User: What is the starting design, and how does it sit on its target, the probable transcriptional repressor TraM?

Target: MNDMGSSEVNDENKEKEARYSVMTKSELEALAVSAIREHRRLLWADQAVYEEWLRASDDPSISGPVLQTLQDEYVARQKRSEAQQEELSDILDALGFVPDVPFDDDN

Starting nanobody: EVQLVESGGGLVQAGGSLRLSCAASGSISGVYDMGWYRQAPGKQRVVVASITSSGSTEYSNSVKGRFTISRDNAKNTVYLQMNSLKPEDTAVYYCWLIDYKFNGYWGQGTQVTVSS

A model of the two together, with the target as the first chain:
């Protein structure tokens, strides 16, 4: 590996972007399983926050600006969840298949 | 390009039942998770039920015990059996799926209206 200053900065960026491609298949699969579980957790957590906001909207003591703030929080959560899903897509591209991860339905 | 087509919506009396279907077609590499969302007038679109490729299911608390999600992997089709319908179930129902790269796709929606 050649030792060059500005090449090292570019190589670090390339190595960071290629990080998934140099992981073992076992390591990458574990990362993918974790990311799939996080995606599903966010999906249902966002739903729970929305349901809390709905209950607040039926409370006549809650002001309109407070309700708008709660709605904005839900929208922001959805954007974060979409970004996490895009990261998961990158992981799966590197893995080359999608592991079967059942829901944790024994709760 | 992937297309999702919902069917089975309509007008039904409270306490009645409907069965929604959604078929995925087009250049799809595989269907991972599938699900249903709904959007009532003036509200955000929210998840109702989801199902994995192996058949594991999850439901929102508002529909547990009344709605059943299922899928036919050979047809890339997801179903929602909706029993004991209530007026608060009135919404546009959207099917949704994730492919094997976790790209998300939405259907155009089907209206469900529950009258009292």
């Amino acid at each position: 590996m050649n030792d060059m200053g500005s090449s090292e900065v570019n190589d670090e960026n390339k190595e960071k972007e290629a990080r998934y491609s140099v992981m073992t298949k076992s390591e990458l699969e574990a990362l993918a399983v974790s990311a799939i579980r996080e995606h599903r957790r966010l999906l249902w957590a966002d739903q729970a926050v929305y349901e809390e906001w709905l209950r607040a909207s039926d409370d006549p003591s809650i002001s309109g600006p407070v309700l708008q703030t709660l709605q904005d929080e839900y929208v922001a959560r959805q954007k974060r969840s979409e970004a996490q899903q895009e990261e998961l897509s990158d992981i799966l591209d590197a893995l080359g298949f999608v592991p079967d991860v059942p829901f944790d339905d024994d709760n | 390009e992937v297309q999702l087509v919902e069917s089975g919506g309509g007008l039904v009396q409270a306490g009645g039942s409907l069965r929604l279907s959604c078929a995925a077609s087009g250049s799809i590499s595989g269907v991972y998770d599938m699900g249903w969302y709904r959007q009532a007038p003036g509200k955000q679109r929210v998840v109702v039920a989801s199902i994995t490729s192996s058949g594991s299911t999850e439901y929102s608390n508002s529909v547990k015990g009344r709605f059943t999600i299922s899928r036919d992997n050979a047809k890339n089709t997801v179903y929602l059996q909706m029993n004991s319908l209530k007026p608060e179930d009135t919404a546009v129902y959207y099917c949704w799926l994730i492919d094997y790269k976790f790209n998300g796709y939405w259907g155009q929606g089907t209206q469900v209206t529950v009258s009292s």

Advisor: It has no reliably placed pose. Every structure and binding verdict here comes from computation, not measurement. Numbering runs sequentially along each chain, without an antibody scheme, and changes always belong to the binder.

User: V31 and D33 in CDR1 have no defined contacts yet. Do V31P and D33E damage the interface?

Advisor: Yes, binding likely suffers. The pose stays unresolved, so contacts offer no explanation. The start remains the incumbent.

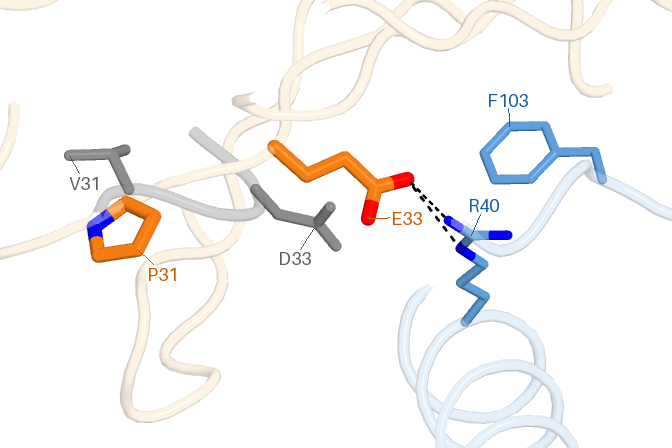
V31P and D33E near target R40 and F103, with old side chains gray, new ones orange and target residues blue. Dashes in these pictures mark polar contacts in a single prediction; the text follows the consensus of the predictions, so the two can differ.

User: How would a candidate with D33E and N103D, in CDR3, fare? Neither original residue has a known partner.

Advisor: Likely better, and it becomes the incumbent. E33 forms a salt bridge with target R40 and packs against target F103, while D103 finds no lasting partner. Glutamate's extra reach may help, but D33E also appears in the previous candidate, so its companion matters.

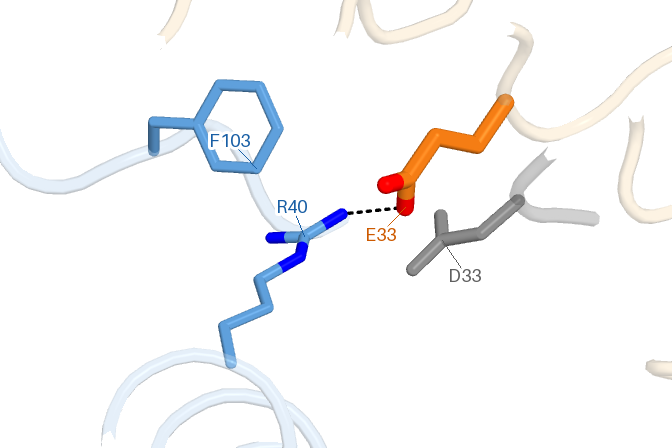
D33E with target R40 and F103.

User: M34 in CDR1 and G104 in CDR3 have no stable target contacts. Do M34E and G104A make a weaker binder?

Advisor: Yes, much weaker in the prediction, with no dependable pose. Lost contacts cannot explain it; the changes may disturb the nanobody's own shape.

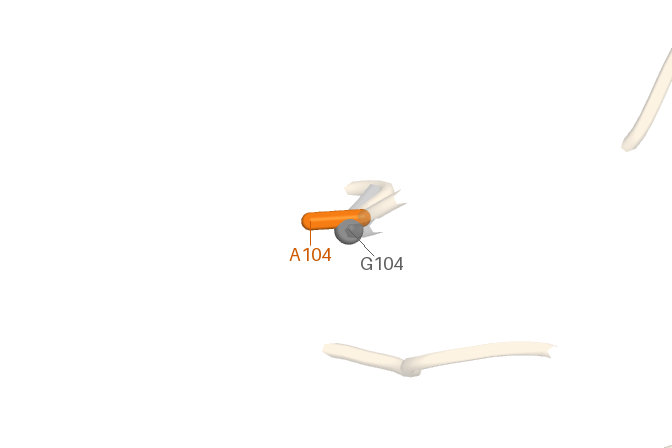
G104A overlaid on the incumbent's pose, with no target residue close enough to draw.

User: T52 in CDR2 rests on target F103, and F102 in CDR3 sits among target H39, L88, L92 and V98. Do T52V and F102Y favour binding or disfavour it?

Advisor: They are predicted to disfavour it, and the pose becomes uncertain. Tyrosine's hydroxyl may suit that largely greasy pocket poorly, though T52V could also contribute.

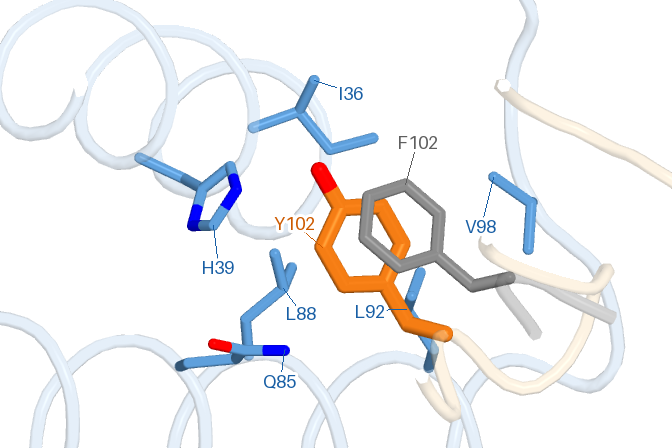
F102Y with target I36, H39, Q85, L88, L92 and V98.

User: Y32 in CDR1 packs against target V98 and hydrogen-bonds to target P99's backbone. Y59 in CDR2 grazes target W44. Might Y32K with Y59F bind more poorly?

Advisor: Yes, far poorer binding is expected, with no settled pose. Lysine probably cannot replace a ring that both packs and presents a hydroxyl.

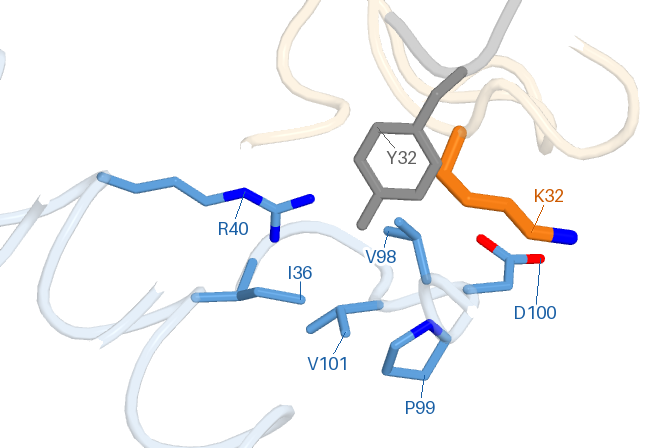
Y32K with target I36, R40 and V98 through V101.

User: Do Y32N and K101M damage the interface? They replace that same tyrosine and a CDR3 lysine brushing target V98.

Advisor: Yes, binding likely suffers badly, and placement is unreliable. Asparagine can hydrogen-bond but may be too short to span the tyrosine's site.

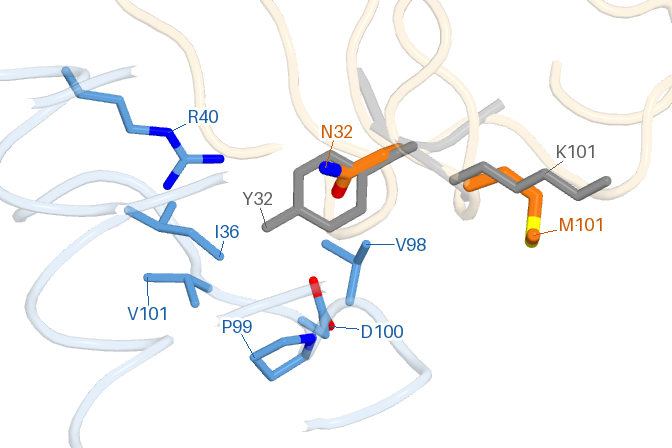
Y32N and K101M overlaid on the incumbent's pose, near target I36, R40 and V98 through V101.

User: S56 in CDR2 lies against target P102 and F103, while Y59 skims target W44. How would S56G with Y59Q compare?

Advisor: Likely far worse than the incumbent, without a clear pose. Glycine removes a contacting side chain and may loosen CDR2, but the two effects cannot be separated.

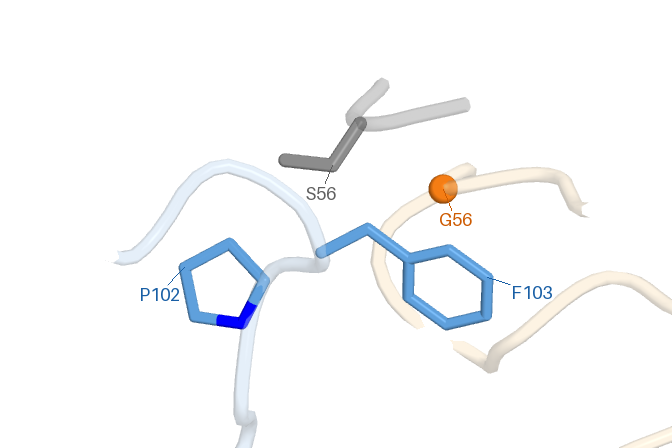
S56G with target P102 and F103.

User: Do T52K and F102N, replacing the contact with target F103 and the pocket-filling ring, weaken binding?

Advisor: Yes, the prediction is much weaker, and no firm pose emerges. A small polar amide probably serves the target's leucines poorly, and lysine may crowd the CDR2 contact.

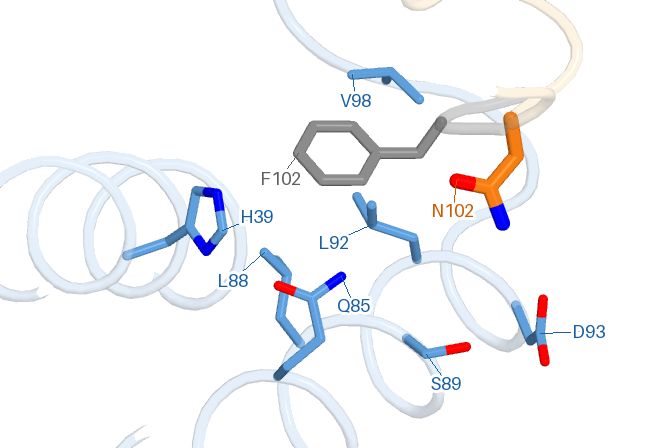
F102N overlaid on the incumbent's pose, near target H39, Q85, L88, L92 and V98.

User: Y32 holds target V98 and P99, and I51 in CDR2 just reaches target F103. Do Y32K and I51M favour binding?

Advisor: They strongly disfavour predicted binding and leave the pose unresolved. Y32K now fares badly with two different companions, making it the likelier cause.

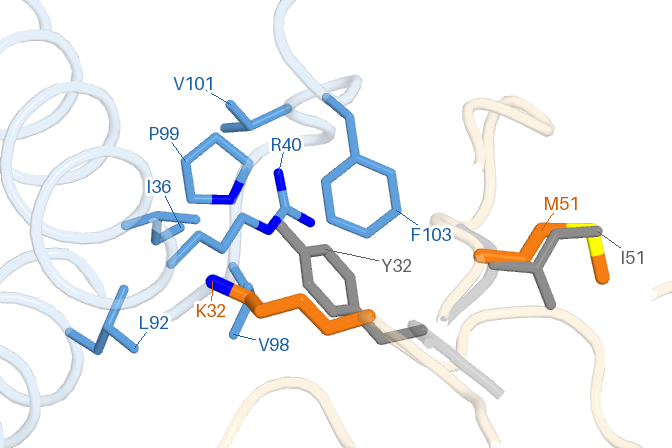
Y32K and I51M overlaid on the incumbent's pose, near target I36, V98, P99 and F103.

User: Might Y32G with S54Y bind more poorly? Besides Y32's loop contacts, this affects a CDR2 serine lightly touching target D100 and P102.

Advisor: Yes, much poorer binding is expected, with uncertain placement. A ring added in CDR2 apparently cannot make up for one removed from CDR1.

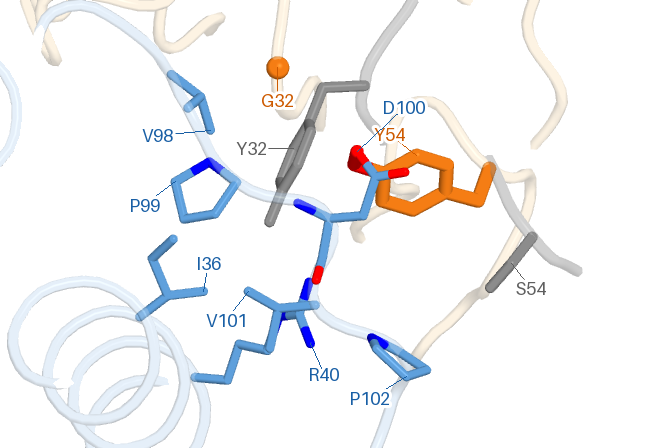
Y32G and S54Y with target I36, R40 and V98 through P102.

User: T52 leans on target F103, and Y59 is at the edge of target W44. Do T52W and Y59W harm the interface?

Advisor: Yes, binding likely suffers severely, and no convincing pose remains. Tryptophan may be too bulky where threonine fits.

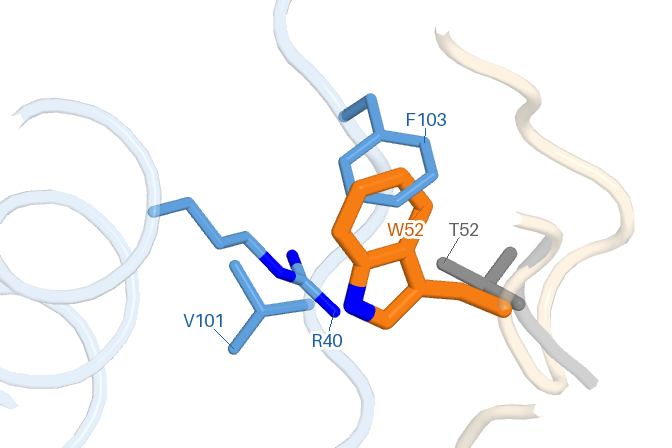
T52W overlaid on the incumbent's pose, near target R40, V101 and F103.

User: How would Y32I with F102L fare, replacing both rings that touch target V98?

Advisor: Likely far worse, with no reliable pose. Both replacements are hydrophobic, which suggests that greasiness alone is insufficient in at least one site.

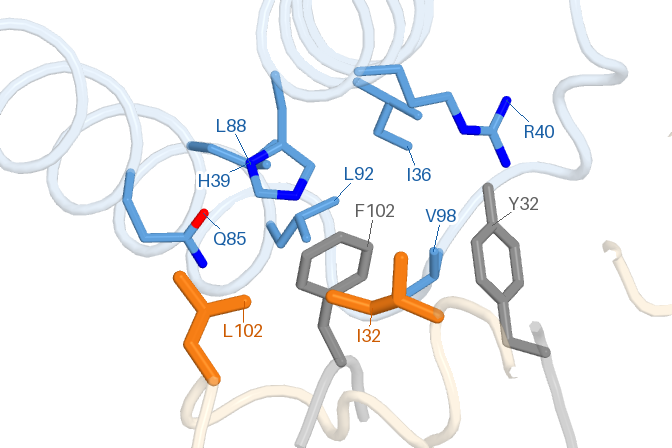
Y32I and F102L overlaid on the incumbent's pose, near target I36, H39, L88, L92 and V98.

User: I51 grazes target F103, and E58 in CDR2 packs against target W44 and F103. Do I51F and E58R make a weaker binder?

Advisor: Yes, weaker as modelled, and the pose is doubtful. Phenylalanine may crowd the base of CDR2, or arginine may fit poorly; the contacts do not say which.

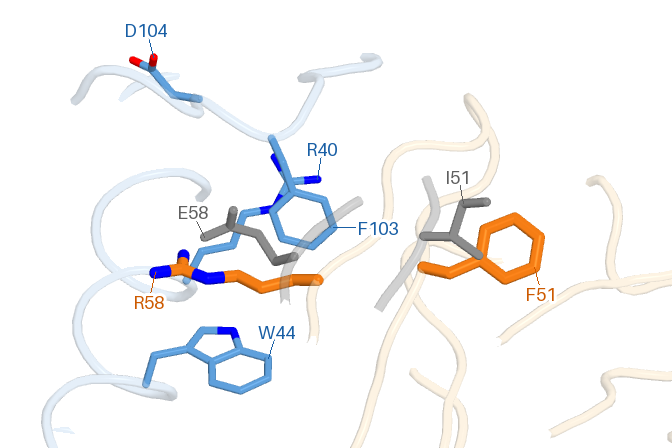
I51F and E58R with target R40, W44, F103 and D104.

User: Y32 grips target V98 and P99, while Y100 in CDR3 only brushes V98. Which way do Y32I and Y100V push binding?

Advisor: Sharply downward in the prediction, leaving no clear pose. Isoleucine lacks a side-chain hydrogen-bond donor, which may matter beside the target's exposed backbone.

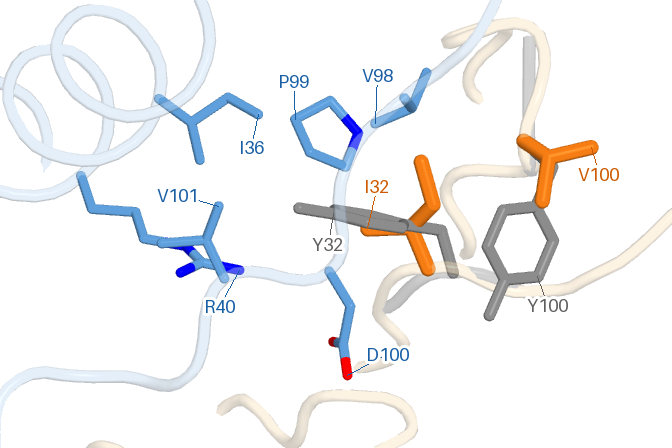
Y32I and Y100V overlaid on the incumbent's pose, near target I36, R40 and V98 through V101.

User: Might S56G with Y59L bind more poorly, given S56's contacts with target P102 and F103 and Y59's slight one with target W44?

Advisor: Yes, far poorer binding is expected, again without firm placement. S56G is a recurring suspect, but both candidates carrying it also lose Y59.

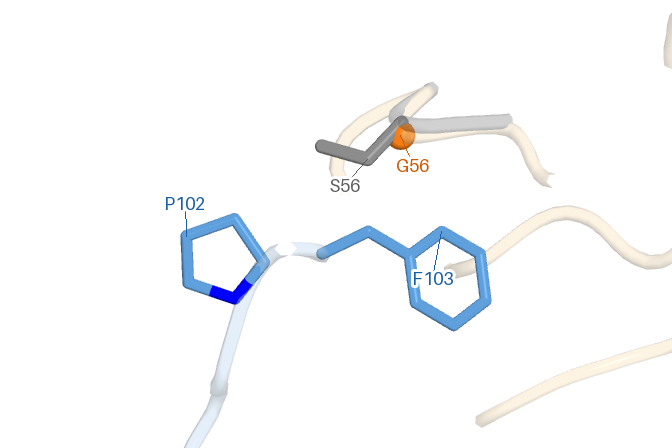
S56G overlaid on the incumbent's pose, near target P102 and F103.

User: Do S56N and F102I damage the interface? The serine meets target P102 and F103, and the phenylalanine occupies the pocket by target L88 and L92.

Advisor: Yes, binding likely suffers, and the pose is unsettled. Isoleucine may fill the pocket less well than a flat ring, though asparagine's share is unknown.

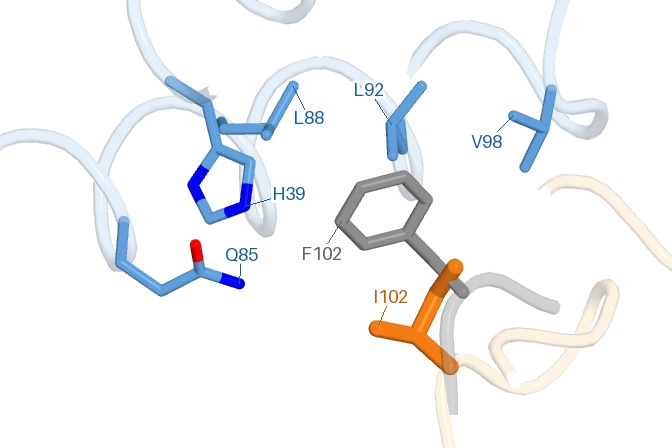
F102I overlaid on the incumbent's pose, near target H39, Q85, L88, L92 and V98.

User: M34 has no steady partner, and E58 lies against target W44 and F103. How would M34E with E58Y fare?

Advisor: Likely far better, and it becomes the incumbent. Y58 packs against target F103, D104 and D105 and hydrogen-bonds to D105, while E34 makes no stable target contact. The pose shifts: binder Y32 gains target I36, and framework Y37 and R45 gain target W44. Binder K43 and Q44 lose their contacts with target L54 and Y50, respectively.

A neutral ring plausibly suits this acidic stretch better than glutamate, although E58Y is never tried alone. The result also casts suspicion on G104A in the earlier M34E candidate.

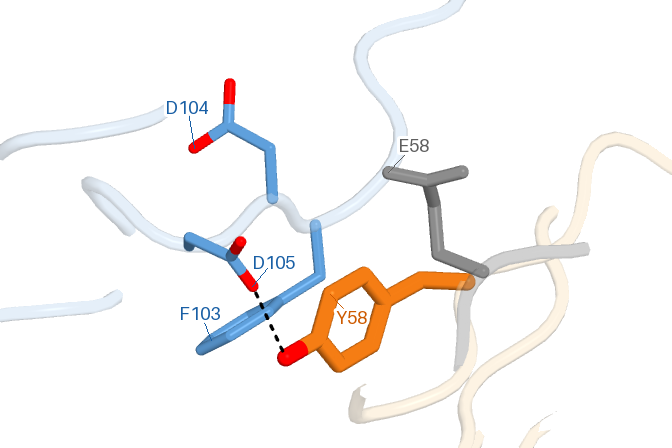
E58Y with target F103, D104 and D105, the earlier binder overlaid on this candidate's pose.

User: Y32 now packs against target I36 and V98 and hydrogen-bonds to the backbone of target P99 and V101. G104 grazes target L43. Do Y32I and G104T weaken binding?

Advisor: Yes, greatly, according to the prediction, and the pose loses definition. Isoleucine cannot reproduce those bonds, and threonine may strain CDR3 where glycine bends easily.

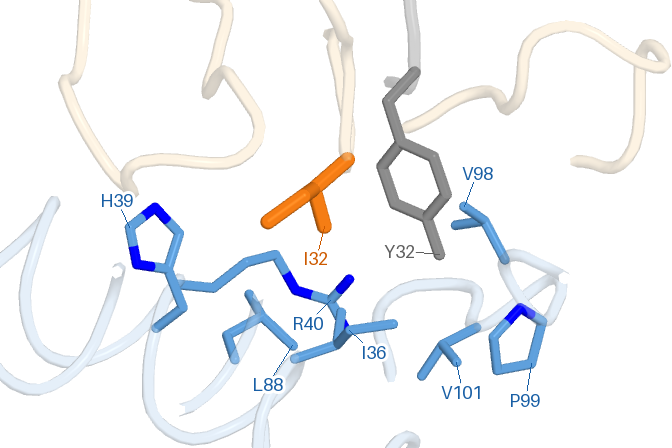
Y32I overlaid on the incumbent's pose, near target I36, V98, P99 and V101.

User: S50 in CDR2 lightly touches target F103, as G104 does target L43. Do S50V and G104S favour binding or disfavour it?

Advisor: They are predicted to disfavour it strongly. Neither new residue holds a target contact, and the pose shifts. Binder T52 gains target F103, but Y32 loses both backbone bonds and Y37 loses target W44. Added bulk at either site may displace the binder.

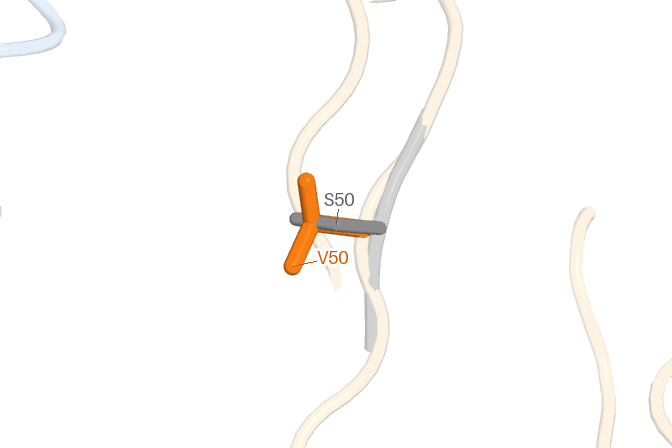
S50V, with the incumbent overlaid on this candidate's pose and no target residue close enough to draw.

User: Which design is best overall?

Advisor: The one carrying D33E, M34E, E58Y and N103D. Its predicted binding is far better than the start's, with moderate confidence in the interface.

Final sequence: EVQLVESGGGLVQAGGSLRLSCAASGSISGVYEEGWYRQAPGKQRVVVASITSSGSTYYSNSVKGRFTISRDNAKNTVYLQMNSLKPEDTAVYYCWLIDYKFDGYWGQGTQVTVSS

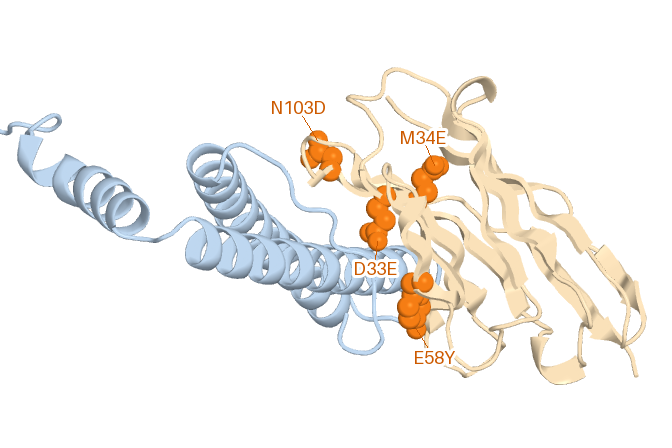
The final complex, target pale blue and binder pale orange, with side chains differing from the start as orange spheres.

User: What does this target want from a binder?

Advisor: The predictions favour aromatic anchors with well-placed polar partners. Binder F102 fills the helical pocket of target I36, H39, L88 and L92, bordered by V98. Binder Y32 supplies a ring and hydrogen bonds for the target's loop, and Y58 does likewise around target F103 to D105.

Binder E33 pairs with target R40, and D103 hydrogen-bonds to target Q85. Small hydroxyl side chains at binder T52, S54 and S56 bond to target D100. Framework Y37, R45, V47 and W106 pack around target W44.

Because changes come in pairs, individual blame remains an inference. Still, the predictions argue against replacing binder Y32 or F102, enlarging T52, stripping S56 to glycine, or adding a side chain at G104.